Client: How does a binder grip a surface where greasy and aromatic side chains lie right beside charges of both signs? That is the problem on this mostly beta-strand face of a single-stranded DNA-binding protein from Clostridia, possibly one domain of the full protein.

The target sequence is: MNKIVLLGRLIRDPELRSLEDSNKVFTKFIIAVDRNFKSQDGTRKADLIPVTIWGRKAEVVCQYMRKGSFISLSGRLRTGSYEDKDGSKKYIAEVVAEDFKFVGNRRNERDESSYEEDLNKEDLNKTASN

My starting nanobody is: EVQLVESGGGLVQPGGSLRLSCAASGYTDSIDGIGWYRQAPGKGREFVAAIIFGVIPDYADSVKGRFTISRDNSKNTVYLQMNSLRAEDTAVYYCAALDFDEGDKRYWGQGTQVTVSS

Folding the sequences together gives this model.
């Protein structure tokens, strides 16, 4: 089983992109997932996770989401590697989203407490995914 | 066929700056990484910087803090801003596209010369 579930915010506006020789559209962005604890300086740091969404779901995300928008998504972990120098390998991963749900009505800014409030709200935003 | 066209190389004094561009075309699937490798005379080709999954910059240790890779949101163009250039940065710089689903398949540009000389 390969399943990833994330709840977090976009760190910048998503951009709809297309492959030149096909009708395939996609968007790639980073989701910031706050850690459930604060650092020594009193701030709550986030895990930055790359996400790809394909097709109509990418169009919907780009139409409705902006920097700071809050999203719940599920998908699969896609792994890869590339050679650095002299055959050394770097290993990388992204999430390929299969479903998502809009969370809340945040426009531009994320309130640190909004994750807990948004998690308890079943659906303020209707989404294209179930 | 993926095509990569580099530009922006040249001669510069130590401490100077250059900006390389790579225009990419001919994709039928998404490119998992795009970036830069370089080859100095008599040496192997080495990694410089790449944007992975379109959103994650990665750098070789020798260029961190001096080079910045970026992507044009409106075009399939990747840039390498090279600051604080040193003599050891002298090389032919190649744009590379990485396709992780095709194993270690890479697509290469023709290269652009960067020379750092006093």
């Amino acid at each position: 089983m390969n399943k990833i579930v994330l709840l977090g915010r976009l760190i910048r506006d998503p951009e709809l992109r297309s492959l030149e020789d096909s009708n395939k559209v996609f968007t790639k962005f980073i989701i910031a997932v706050d850690r459930n604890f604060k650092s020594q300086d009193g701030t709550r740091k986030a895990d930055l996770i790359p996400v790809t969404i394909w097709g109509r779901k990418a169009e919907v995300v780009c139409q409705y989401m902006r920097k700071g928008s809050f999203i719940s998504l599920s998908g699969r972990l896609r792994t890869g590697s590339y050679e650095d120098k002299d055959g050394s390998k770097k290993y990388i991963a992204e999430v390929v989203a299969e479903d998502f749900k809009f969370v809340g009505n945040r426009r531009n800014e994320r309130d640190e407490s909004s994750y807990e409030e948004d998690l308890n709200k079943e659906d303020l935003n209707k989404t294209a995914s179930n | 066929e993926v095509q990569l066209v580099e530009s922006g190389g040249g001669l510069v004094q130590p401490g100077g700056s250059l900006r390389l561009s790579c225009a990419a075309s001919g994709y039928t699937d998404s490119i998992d990484g795009i970036g830069w490798y370089r080859q100095a005379p008599g040496k192997g080709r080495e990694f410089v910087a790449a944007i992975i999954f379109g959103v994650i910059p990665d750098y070789a240790d020798s260029v961190k803090g001096r080079f910045t890779i970026s992507r044009d949101n409106s075009k399939n163009t990747v840039y390498l801003q090279m600051n604080s250039l040193r003599a050891e940065d002298t090389a032919v710089y190649y744009c590379a596209a990485l396709d992780f689903d095709e194993g270690d398949k890479r697509y290469w540009g023709q290269g652009t010369q960067v020379t750092v000389s006093s």

Consultant: It has to cover the nonpolar patches while leaving buried charges a partner. Every structure and binding effect here is a computed prediction, not a measurement. Numbering is sequential along each chain, not an antibody scheme, and each step alters the best design so far.

Client: Take D58T. The binder's Asp58, in CDR2, hydrogen-bonds to target Tyr82 and forms a salt bridge with Lys90, against which it also packs. How is predicted binding affected?

Consultant: Very negatively, and no reliable binding pose emerges. Threonine can hydrogen-bond but has no charge, so losing the pairing with Lys90 is a likely cause. Asp58 stays.

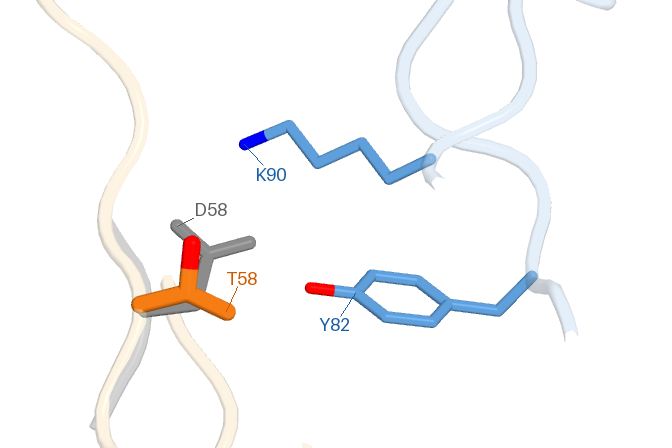
D58T overlaid on the earlier pose near target Tyr82 and Lys90, with the old side chain gray, the new one orange and target residues blue. These views use one predicted model apiece and draw its polar contacts as dashes; the discussion ignores those that don't recur across predictions.

Client: Tyr27 in CDR1 only grazes target Glu20 and Asp21. Tell me whether Y27W gains or loses affinity.

Consultant: Neither; predicted affinity is about unchanged. The tryptophan finds no lasting contact, though binder Arg106 now packs against target Glu83. A larger ring seems to add little at this edge, so Tyr27 stays.

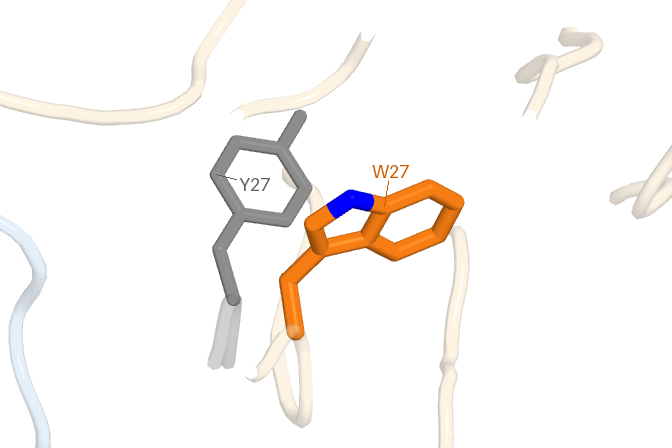
Y27W, with no target residue close enough to draw.

Client: Asp32 in CDR1 forms a salt bridge with target Arg78 but also lies near the like-charged Glu94. Assess whether D32N damages binding.

Consultant: It does; predicted binding suffers badly, and the complex becomes uncertain. Asparagine keeps the shape and removes the charge, which suggests that attraction to Arg78 outweighs repulsion from Glu94. The aspartate is kept.

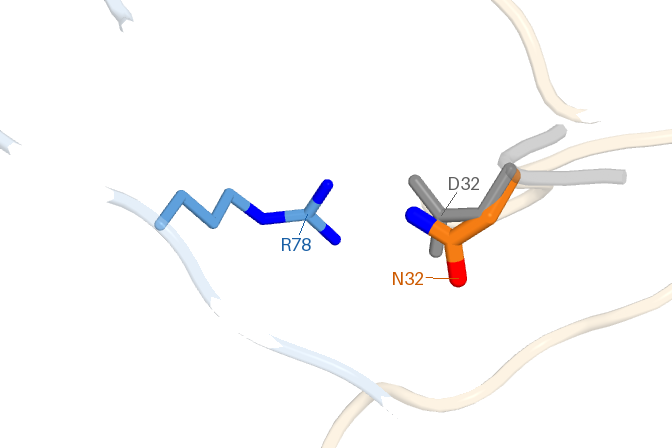
D32N overlaid on the earlier pose beside target Arg78.

Client: Phe53 in CDR2 rests on target Pro50, Ile92, Ala93 and Glu94. If I introduce F53S, does binding go down?

Consultant: Yes, it is predicted to drop sharply, with no convincing placement on the target. A small polar serine probably leaves bare the largely nonpolar patch that the ring covers. Phe53 remains.

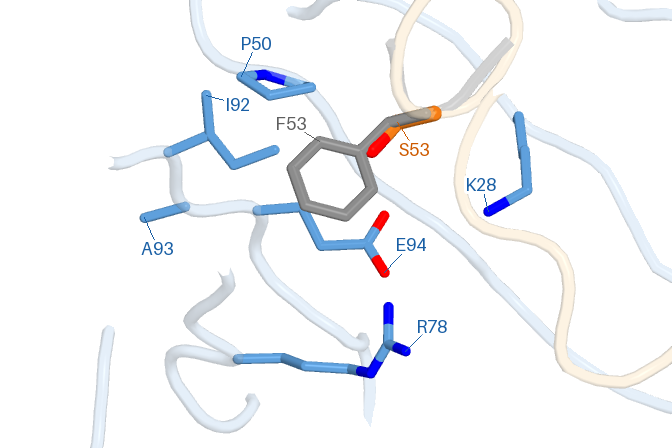
F53S overlaid on the earlier pose among target Lys28, Pro50, Arg78, Ile92, Ala93 and Glu94.

Client: Tyr59 in CDR2 has no lasting target contact. How is binding affected by Y59F?

Consultant: Very negatively in the prediction, which yields no dependable pose. Only a hydroxyl is removed, and the contacts don't explain why that matters. The tyrosine is retained.

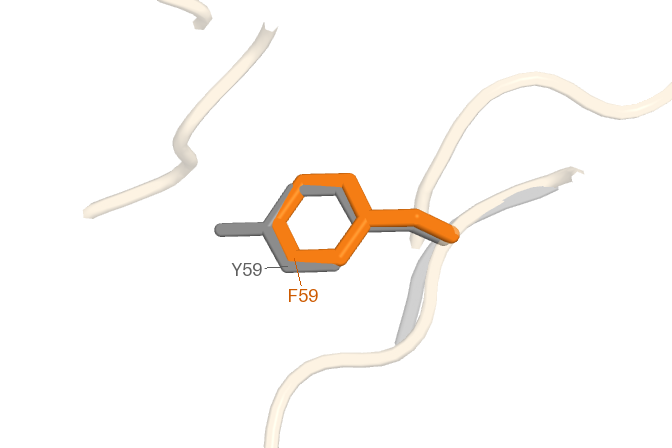
Y59F overlaid on the earlier pose, with no target residue close enough to draw.

Client: Asp101 in CDR3 also forms a salt bridge with target Arg78. Does D101I gain or lose affinity?

Consultant: It loses a great deal of predicted affinity, and its docking is uncertain. Isoleucine offers the arginine neither charge nor hydrogen bonds. Together with D32N, this suggests Arg78 is best met by acids from both loops, so Asp101 stays.

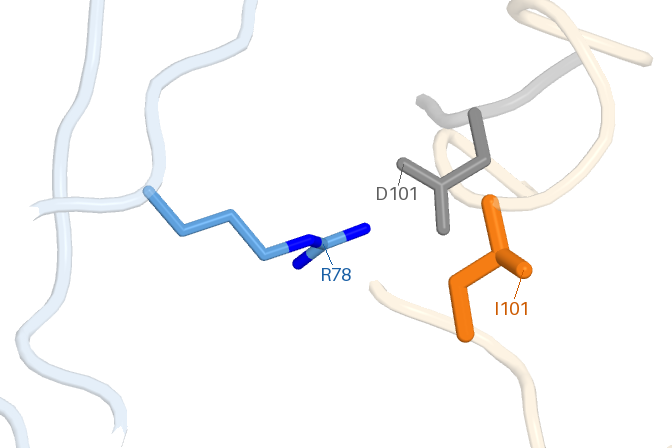
D101I overlaid on the earlier pose beside target Arg78.

Client: Gly54 in CDR2 just brushes target Lys28. Assess whether G54L damages binding.

Consultant: It does; modelled binding suffers heavily, with no settled pose. Leucine may crowd the target, or the loop may need a backbone bend that glycine makes most easily. Gly54 is kept.

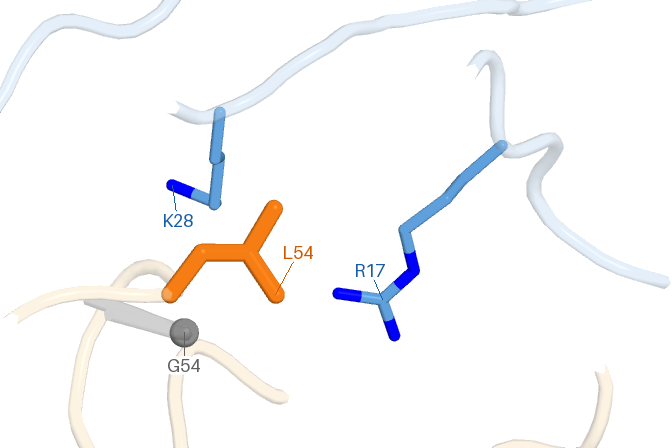
G54L overlaid on the earlier pose near target Arg17 and Lys28.

Client: Its neighbor Val55 lies against target Lys28, Phe29 and Ile30. So if I introduce V55W, does binding go down?

Consultant: Yes, the prediction falls steeply and gives no trustworthy complex. Both residues are hydrophobic, so the likely trouble is fitting tryptophan into a space that suits valine. Val55 remains.

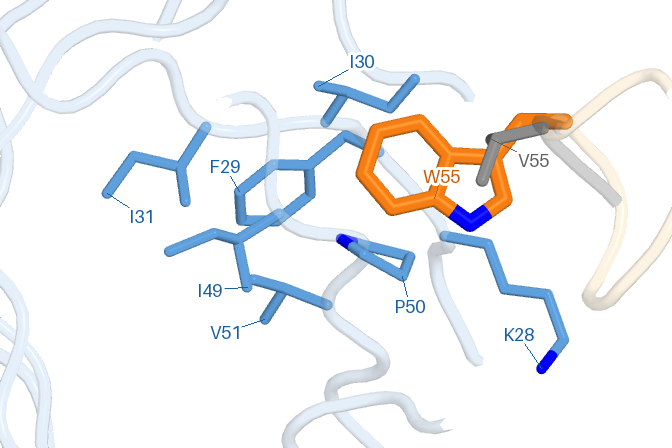
V55W overlaid on the earlier pose among target Lys28, Phe29, Ile30, Ile31, Ile49, Pro50 and Val51.

Client: Arg106 in CDR3 forms a salt bridge with target Glu83. How is binding affected by R106Y?

Consultant: Very negatively, as computed, and the nanobody has no clear position on the target. Tyrosine removes the charge and adds a rigid ring, and this step alone cannot separate those effects. The arginine stays.

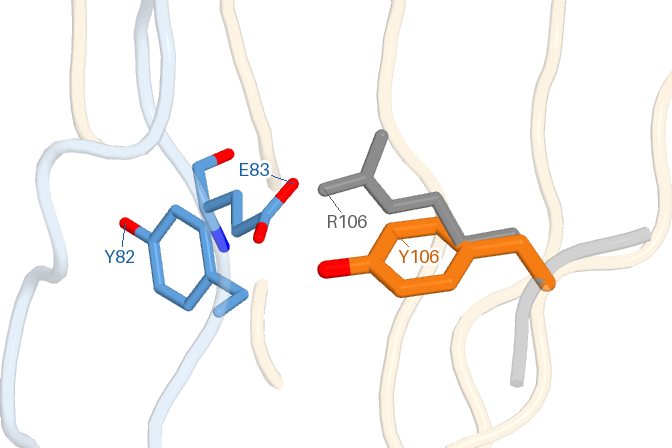
R106Y overlaid on the earlier pose near target Tyr82 and Glu83.

Client: Starting again from that arginine paired with Glu83, tell me whether R106P gains or loses affinity.

Consultant: Neither; expected affinity is much the same. Proline makes no lasting target contact, while binder Ser30 picks up packing against target Phe26. The salt bridge therefore looks dispensable, and tyrosine's problem is more likely its bulk or its effect on the loop. With no gain, Arg106 is retained.

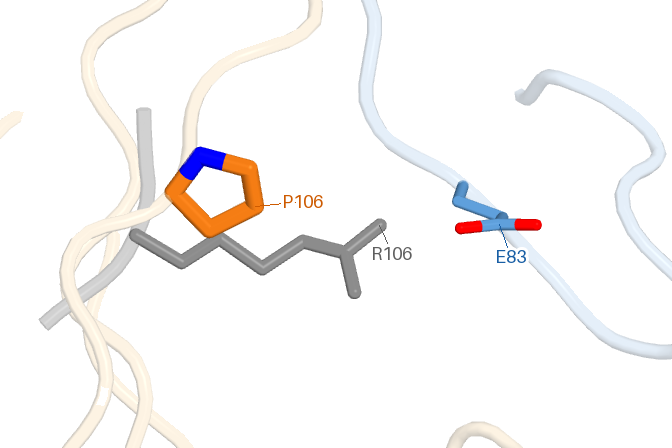
R106P near target Glu83.

Client: Leu98 in CDR3 leans on target Tyr82. Assess whether L98R damages binding.

Consultant: It does; predicted binding suffers severely, and no credible pose is found. A long, positively charged side chain may be hard to house against Tyr82 without an acidic partner. Leucine stays for this step.

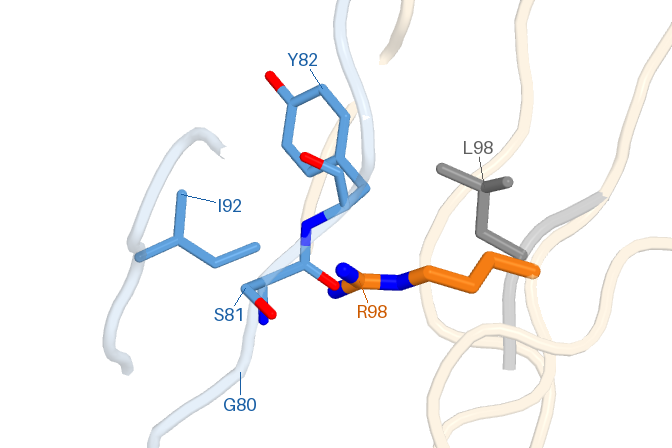
L98R overlaid on the earlier pose among target Gly80, Ser81, Tyr82 and Ile92.

Client: Back to binder Tyr59, which has no steady contact with the target. If I introduce Y59W, does binding go down?

Consultant: Yes, it drops a long way in the prediction, leaving the pose unresolved. Both replacements here lack tyrosine's hydroxyl, which might help support the loop carrying Asp58, but the contacts don't show that. Tyr59 is kept.

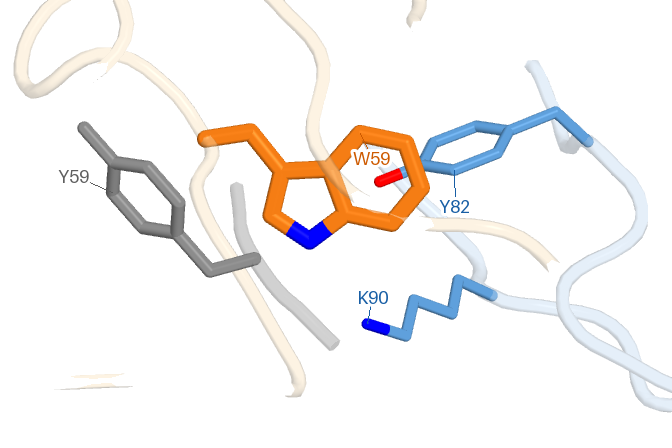
Y59W overlaid on the earlier pose near target Tyr82 and Lys90.

Client: Pro57 in CDR2 makes no persistent target contact either. How is binding affected by P57E?

Consultant: Positively, by prediction, and this becomes the best design so far. Glu57 has no steady target contact of its own. Elsewhere, binder Arg106 gains packing on target Glu83, while binder Arg71 and Asn73 lose their packing on target Arg17 and Glu15, respectively. These shifts don't clearly explain the gain; a freer backbone or the added negative charge may help.

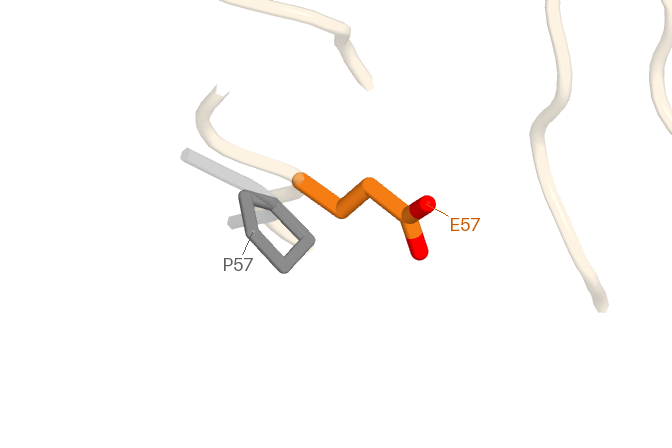
P57E, with no target residue close enough to draw.

Client: With Glu57 in place, return to Leu98, which sits against target Tyr82. Does L98Q gain or lose affinity?

Consultant: It gains predicted affinity and is carried forward. Gln98 hydrogen-bonds to the backbone of target Ser81. Binder Asp99 gains a salt bridge with target Arg78, and binder Tyr27 now packs on target Leu19. In exchange, binder Asp29 loses its contacts with target Leu19 and Lys24, and Asp58 stops packing on Lys90. A neutral amide can probably satisfy the strand's backbone without arginine's length or charge, though L98R was assessed without Glu57.

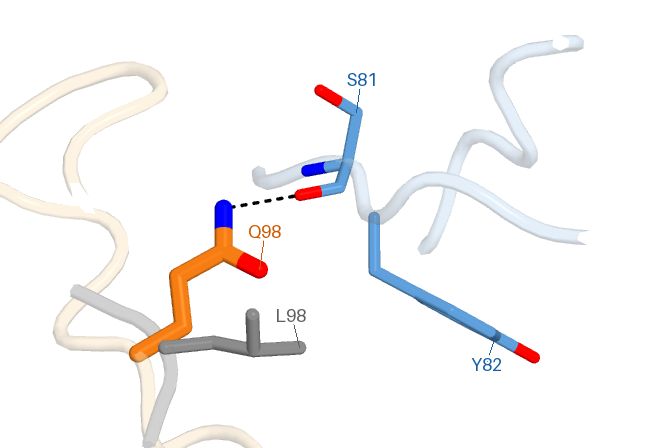
L98Q beside target Ser81 and Tyr82.

Client: Gly33 in CDR1 has no regular contact with the target. Assess whether G33V damages binding.

Consultant: It doesn't; predicted binding improves, and the replacement is kept. Val33 packs against target Tyr82, probably filling space beside the ring that glycine leaves empty.

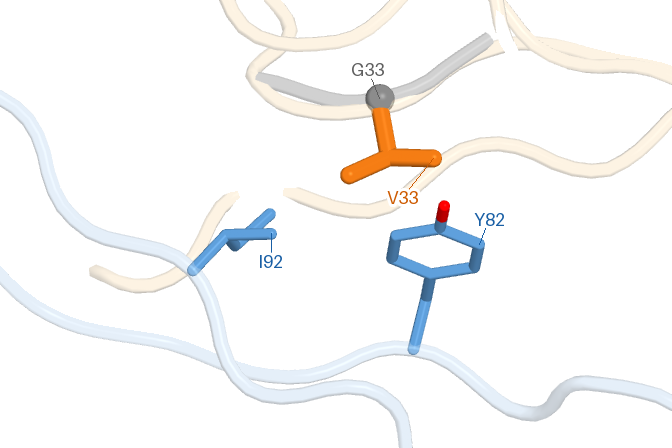
G33V beside target Tyr82 and Ile92.

Client: Which design comes out best overall?

Consultant: The one combining P57E, L98Q and G33V. It is predicted to bind far better than the start, with a confidently modelled interface.

Its sequence is: EVQLVESGGGLVQPGGSLRLSCAASGYTDSIDVIGWYRQAPGKGREFVAAIIFGVIEDYADSVKGRFTISRDNSKNTVYLQMNSLRAEDTAVYYCAAQDFDEGDKRYWGQGTQVTVSS

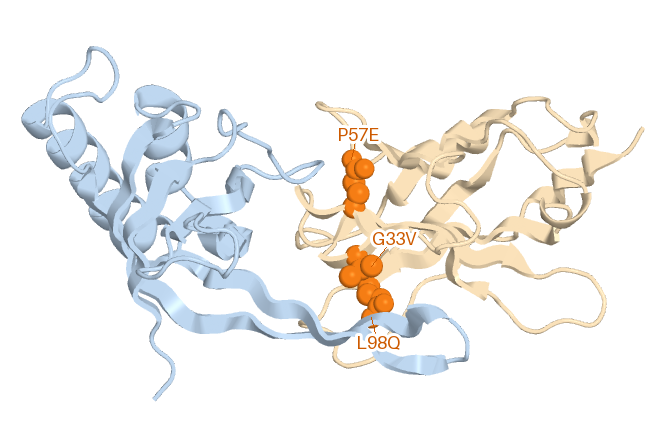
The whole final complex, with the target pale blue, the binder pale orange and the side chains that differ from the start as orange spheres.

Client: So what does this target want from a binder?

Consultant: The predictions favor close nonpolar cover of the target's strands. Target Tyr82 is central, met by binder Val33, Phe47, Ile52 and Gln98, while binder Ile52, Phe53 and Phe100 cover target Ile92. Position 53 appears to need a large hydrophobic side chain, and position 55 a compact one against target Lys28 to Ile30.

They also favor well-placed polar groups: binder Asp32, Asp99 and Asp101 around target Arg78, Asp58 against target Lys90 and Tyr82, and a neutral amide at 98 for the backbone of target Ser81. Glutamate at 57 and tyrosine at 59 are preferred despite lacking steady contacts, whereas binder positions 27 and 106 tolerate some change.

On this evidence, avoid neutralizing the binder's acids at 32, 58 or 101, shrinking Phe53 to a small polar residue, adding bulk at 54 or 55, swapping Tyr59 for another aromatic, or placing arginine at 98 or tyrosine at 106.